# Side-chain chemistry at an antibody interface with a Photorhabdus protein

The site poses a problem of mixed chemistry: its β-strands expose hydrophobic side chains among acidic, basic and polar ones, so a binder must cover nonpolar surface while accommodating the charges beside it. The target is a protein, or possibly one domain of a protein, encoded in genome segment 11/17 of Photorhabdus luminescens subsp. laumondii TTO1. The binder is an antibody Fv.

Target sequence: MQKIRLWIISNYNYPVIVNNESLVVDIDTDKSIARFTVWDDLSCMLEILDVDTEKYIINERRELASDNEVIEAFKEFHSLLN

Starting Fv: VH: QVQLQESGPGLVKPSETLSLTCTVSGFSILFQFWHWVRQAPGKGLEWLGVIMYSGFTQYNTPFTSRLTISVDTSKNQFSLKLSSVTAADTAVYYCAREELVYFDHWGQGTLVTVSS VL: EIVLTQSPDFQSVTPKEKVTITCRASQSIYKRLHWYQQKPDQSPKLLIKHASTLESGIPSRFSGSGSGTDFTLTINSLEAEDAATYYCQQVSALGGTFGQGTKLEIK

Co-folded model of the target and the binder:
């Protein structure tokens, strides 16, 4: 979990909350409400809601095998932000 | 189809521990954030804390020394323990499900009275 | 910590009139602001999510607006059943907050 946290804070200025080997990043924009969640088993949730349409741009649960796979999932998540 | 139900003793003595359980049906506890909220008689809503199945928790600052929220995934339940209670902890206690930053489902609430 | 401040605390209103309730956040919360209605002895009920989105099954006389720090709940043509207490709310991974509530009574 620390590797994932350190990578995110090194590349972005979002608050990253780590508690009990779980990680949550909330990202607000004028156009979207977004949350990236990682559990201790490396499952994660990618949620981006377009506030104007009330439709999810992404709403996916993934079960991943490594910290590097989680980092790649975060890159994909971030690329979808409005 | 999602239903939340609070359960536990309605009367707790001062200095003891208030203990409540929220039973979740129609949805797996594994997928969401689960909250406790309380409301003292005649007062507003007060957020207590949140948990998800891995044990991620956040507590409202005044409660950090007294509050424990836990989850039992095998029973599809999450629980609240508030230690060292006083009459000020008398309230209706609600559990709630968070759907991306808002509460879409609430329990019916259970009144807990702290009295000698 | 984010503080939500509602105004007014209490309002006595006449049926069929327009009612406006405000919520101010201590820092920008973008569109992360939600409105709940609570009638006596009932659980809170979601009215508006994400500042302006009407929840399914809620009458169209309810609307929400705002972004950033200043938010408004509007009831167009108030009905007697709208007598209740209204709360604004936000939540994030850092925690949650409710406004102190606005009680509406019918004259």
């Amino acid at each position: 979990m620390q590797k994932i946290r350190l990578w995110i804070i090194s590349n972005y200025n979002y608050p990253v909350i780590v508690n009990n080997e779980s990680l949550v990043v909330d990202i607000d924009t004028d156009k979207s409400i977004a949350r990236f969640t990682v559990w201790d088993d490396l499952s994660c949730m990618l949620e981006i809601l377009d506030v104007d349409t009330e439709k999810y741009i992404i709403n996916e649960r993934r079960e991943l095998a490594s910290d590097n796979e989680v980092i790649e999932a975060f890159k994909e998540f971030h690329s979808l932000l409005n | 189809q999602v239903q939340l139900q609070e359960s536990g003793p309605g009367l707790v003595k001062p200095s003891e521990t208030l203990s409540l359980t929220c039973t979740v049906s129609g949805f797996s506890i594994l997928f969401q954030f689960w909250h406790w909220v309380r409301q003292a008689p005649g007062k507003g809503l007060e957020w207590l804390g949140v948990i998800m199945y891995s044990g991620f928790t956040q507590y409202n600052t005044p409660f950090t020394s007294r509050l424990t929220i836990s989850v039992d995934t095998s029973k599809n339940q999450f629980s609240l323990k508030l230690s060292s209670v006083t009459a000020a902890d008398t309230a209706v206690y609600y559990c709630a499900r968070e759907e991306l930053v808002y509460f879409d489902h609430w329990g019916q609430g259970t009144l807990v009275t702290v009295s000698s | 910590e984010i503080v939500l401040t509602q105004s007014p605390d209490f309002q006595s209103v006449t049926p069929k009139e327009k009612v406006t309730i405000t919520c101010r956040a201590s820092q920008s919360i973008y569109k992360r602001l939600h409105w709940y209605q609570q009638k006596p002895d009932q659980s809170p009920k979601l009215l508006i999510k994400h500042a302006s989105t009407l929840e399914s099954g809620i009458p169209s006389r309810f609307s929400g607006s705002g972004s950033g720090t200043d938010f408004t709940l509007t009831i167009n043509s108030l009905e007697a059943e709208d007598a209740a207490t209204y709360y604004c709310q936000q939540v994030s991974a850092l925690g949650g907050t409710f406004g102190q509530g606005t009680k509406l009574e019918i004259k």

All structures are predictions, and every effect on binding is computed from them rather than measured. HC and LC denote the antibody's heavy and light chains, each numbered sequentially. Each variant is made from, and compared with, the best design so far, called the incumbent.

## LC A93V

Introducing LC A93V into the starting design improves its predicted grip on the target. In CDR-L3, alanine lies against target I17 and V24 and makes a backbone hydrogen bond to target D26. Valine keeps these contacts and also packs against D26, while neighbouring LC L94 reaches target P15. The branched side chain probably fills spare room, and the mutation is carried forward.

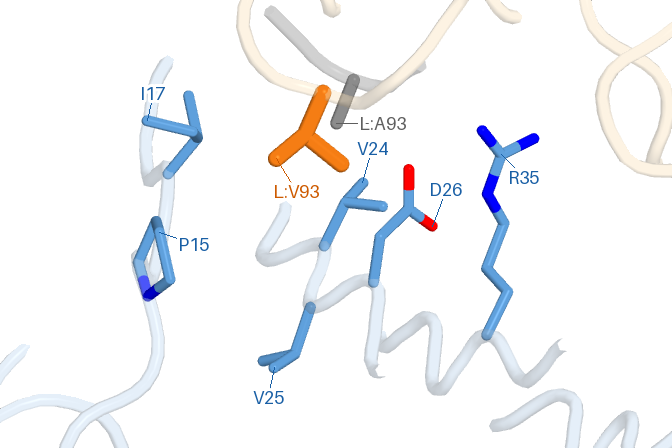
LC A93V near target I17, V24 and D26, with the old side chain gray, the new one orange and target residues blue. The close-ups each come from a single predicted structure, whose polar contacts are dashed; the text follows the consensus of the predictions, so the two can differ.

## LC L94P

The LC L94P variant shows far poorer predicted binding. Leucine in CDR-L3 covers target P15 and I17, whereas proline only grazes I17. Lost hydrophobic contact is the likely cause, perhaps compounded by proline's constraint on the backbone. Leucine stays.

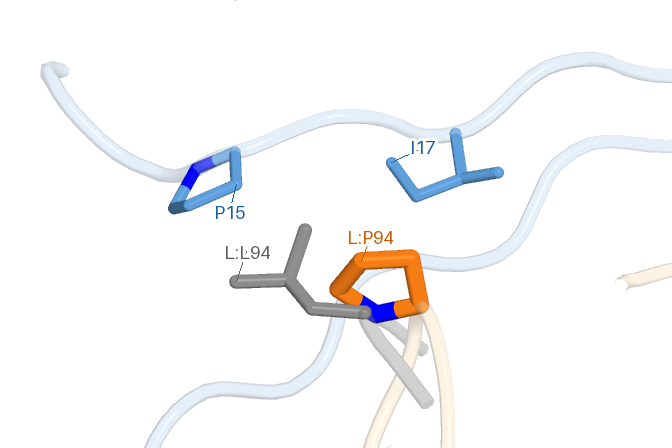
LC L94P beside target P15 and I17.

## HC T57L

The HC T57L variant is predicted to bind worse and is set aside. This CDR-H2 position keeps its backbone hydrogen bond to target N19, but other contacts shift. HC Y53 leaves target W39, HC S54 loses its bond to target N20, and HC E99 approaches the like-charged target E47. The cost appears to be indirect.

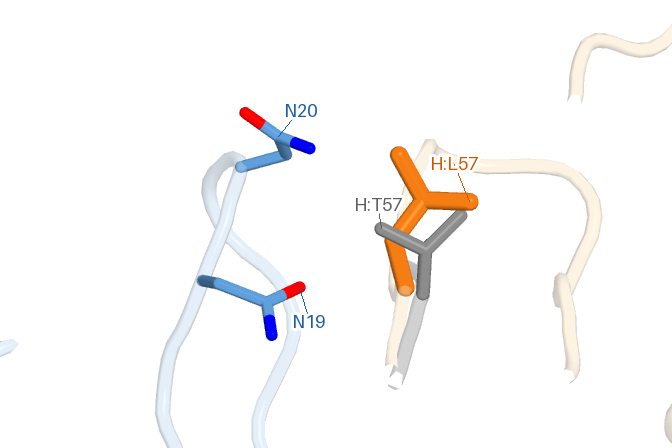
HC T57L beside target N19 and N20.

## HC F33N

Predicted affinity falls sharply with HC F33N. The CDR-H1 phenylalanine rests on target V24 and R35, and with asparagine the complex cannot be modelled reliably. A small polar amide presumably cannot replace a broad ring against valine and the long arginine side chain. The incumbent stands.

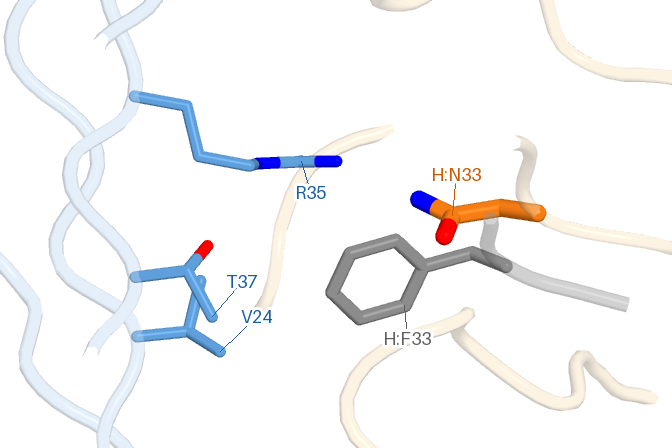
HC F33N with target V24, R35 and T37.

## LC R32Y

Computed against the incumbent, LC R32Y is strongly negative for binding. The CDR-L1 arginine forms salt bridges with target D26 and D28, touches target I33 and hydrogen-bonds to the backbone of target A34. The tyrosine variant has no dependable binding mode, plausibly because a neutral ring cannot compensate the acidic patch. Arginine is retained.

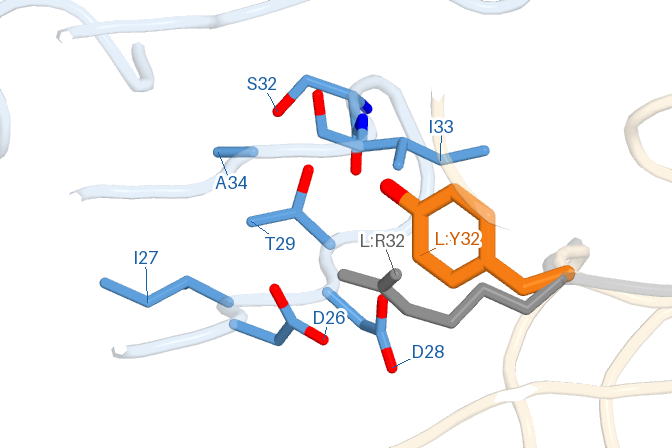
LC R32Y laid onto the earlier design's pose, with target D26, D28, I33 and A34.

## HC T57K

Binding after HC T57K is expected to be reduced, so threonine stays. Lysine, like leucine, preserves the backbone hydrogen bond to target N19, and the contacts do not explain the loss. Since both a hydrophobic and a charged replacement fare worse, the short, β-branched threonine may help to shape CDR-H2.

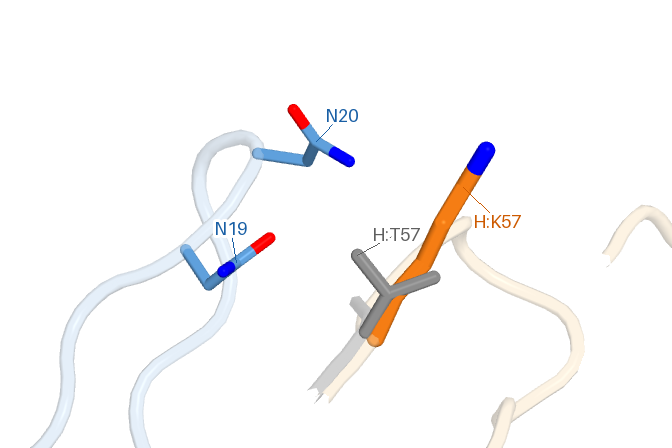
HC T57K beside target N19 and N20.

## HC V101W

Grafting HC V101W onto the incumbent greatly loosens its modelled grip. Valine in CDR-H3 sits against target I33, while the tryptophan variant cannot be placed on the target with confidence. Both residues are hydrophobic, which suggests that the indole is too large for the space. The mutation is dropped.

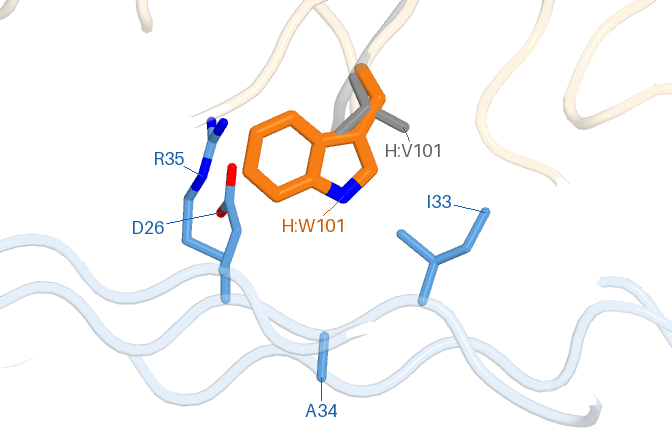
HC V101W superimposed on the earlier design's pose, with target D26, I33 and R35.

## HC Y53D

The HC Y53D variant shows better predicted binding. Tyrosine in CDR-H2 leans on target W39, whereas aspartate forms a hydrogen bond with it, a pairing that suits a carboxylate and an indole NH. Elsewhere, LC H50 gains packing against target E54, and LC S92 against target D26. The benefit may reflect both the new bond and closer seating of the LC. The incumbent now carries LC A93V/HC Y53D.

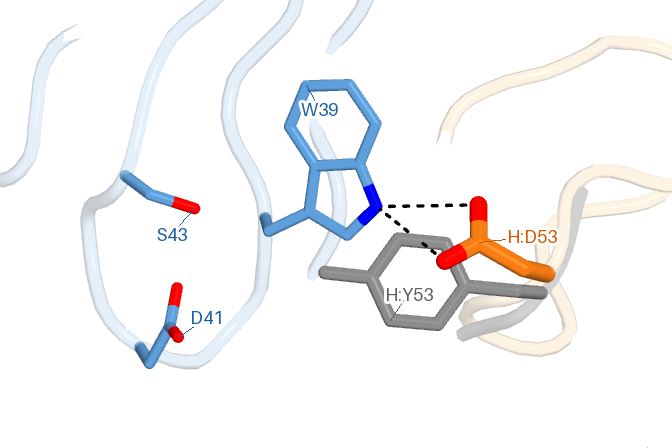
HC Y53D with target W39, D41 and S43.

## LC T53S

The LC T53S variant is predicted to bind about as well as the incumbent. In CDR-L2, serine reproduces threonine's hydrogen bond and packing with target E54, so the methyl group seems to contribute little. With no clear gain, threonine is kept.

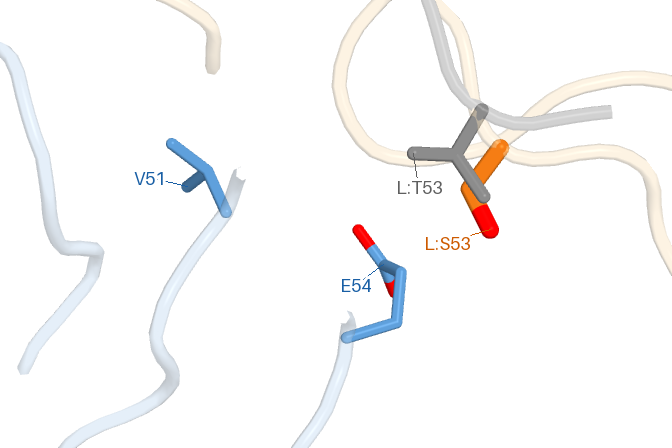
LC T53S beside target V51 and E54.

## HC E98R

Computed affinity drops steeply with HC E98R. The CDR-H3 glutamate forms a salt bridge with target R35, and reversing its charge leaves no trustworthy model of the complex. Repulsion between the arginines, along with added bulk, is a reasonable explanation. The incumbent is unchanged.

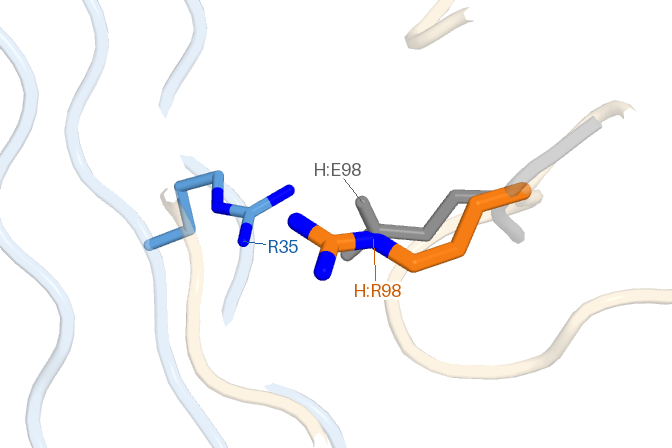
HC E98R laid onto the earlier design's pose, beside target R35.

## HC E98Q

Relative to the incumbent, the computed effect of HC E98Q on binding is strongly negative. Glutamine is close to glutamate in size but cannot form the salt bridge to target R35, and again no reliable pose emerges. Loss of the negative charge could therefore account for both results at this position, even without repulsion. Glutamate stays.

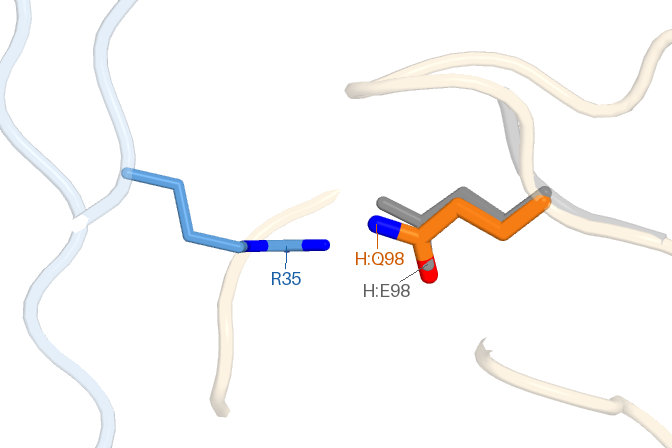
HC E98Q laid onto the earlier design's pose, beside target R35.

## LC K31I

Binding after LC K31I is predicted to be much reduced. The CDR-L1 lysine contacts target V51, and isoleucine keeps that contact while adding target I33. Across the interface, however, HC S54 loses its hydrogen bonds to target N20 and S22, and HC F56 leaves target V24. The local gain may come at the expense of CDR-H2, and removing a positive charge near acidic target loops may also matter. Lysine is retained.

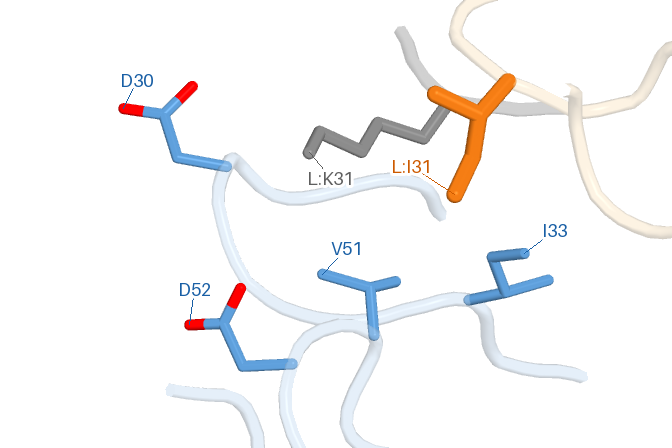
LC K31I with target D30, I33, V51 and D52.

## HC L100V

Placing HC L100V in the incumbent markedly weakens its predicted grip. Leucine in CDR-H3 spans target I33, R35, E47 and Y56. Valine keeps Y56 and picks up target L49 but loses the rest, and LC H50 and LC S92 also give up packing. It appears too short to cover this patch and is not adopted.

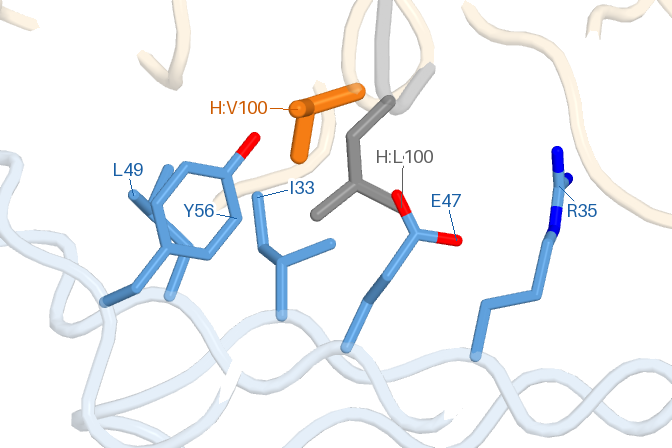
HC L100V among target I33, R35, E47, L49 and Y56.

## HC L100Y

The HC L100Y variant shows far poorer binding in the prediction. The antibody's placement becomes uncertain, so no contacts can be assigned in place of leucine's packing around target I33 and Y56. Together with the valine result, this suggests a space matched to leucine in both length and shape. Leucine remains.

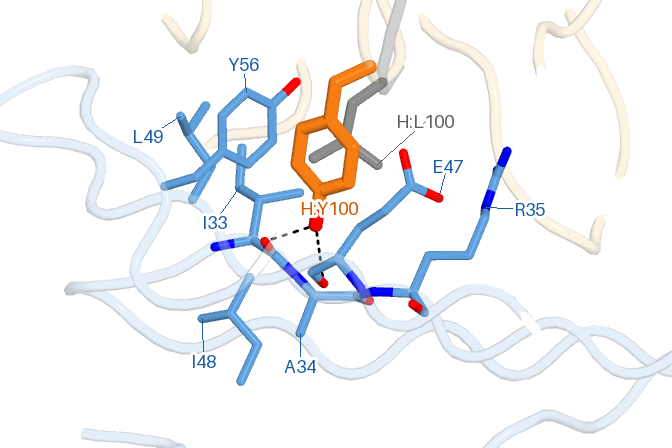
HC L100Y among target I33, R35, E47, L49 and Y56.

## HC F56M

The HC F56M variant is predicted to bind worse. The CDR-H2 phenylalanine covers target I17, N19, S22 and V24, whereas methionine contacts target I17, V18 and N19. HC M52 takes up target S22 and V24 but leaves target T37, and the backbone hydrogen bonds of HC S54 and HC T57 to the target disappear. The flat ring probably holds the loop in register, and it is kept.

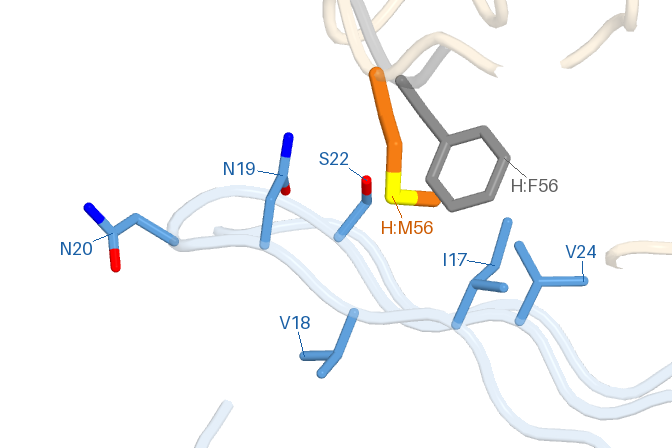
HC F56M with target I17, V18, N19, S22 and V24.

## The resulting design

The best design is LC A93V/HC Y53D. It is predicted to bind far better than the starting Fv, and its interface is modelled with confidence.

Final Fv: VH: QVQLQESGPGLVKPSETLSLTCTVSGFSILFQFWHWVRQAPGKGLEWLGVIMDSGFTQYNTPFTSRLTISVDTSKNQFSLKLSSVTAADTAVYYCAREELVYFDHWGQGTLVTVSS VL: EIVLTQSPDFQSVTPKEKVTITCRASQSIYKRLHWYQQKPDQSPKLLIKHASTLESGIPSRFSGSGSGTDFTLTINSLEAEDAATYYCQQVSVLGGTFGQGTKLEIK

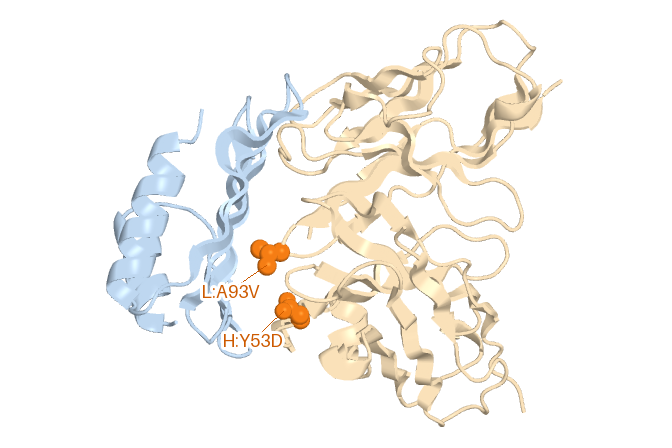
The whole final complex, with the target pale blue, the antibody pale orange and the side chains changed by LC A93V/HC Y53D as orange spheres.

## What the target asks of a binder

The predictions favour complementary charges: an acid at HC 98 for target R35, and arginine at LC 32 for the acidic patch, where the final model retains the salt bridge to target D28. Lysine is preferred to isoleucine at LC 31.

Around these charges, they favour closely fitted hydrophobic side chains. These are phenylalanine at HC 33 and HC 56, leucine at HC 100, a compact valine at HC 101, and valine and leucine at LC 93 and LC 94 over target I17. Small polar residues complete the interface, with aspartate at HC 53 for target W39, threonine at HC 57, and either threonine or serine at LC 53 for target E54.

The models argue against neutralising or reversing the paired charges, putting large aromatics at HC 100 or HC 101, and trimming the side chains that cover the target's strands. They also disfavour mutations that add local contact while costing CDR-H2 its hydrogen bonds.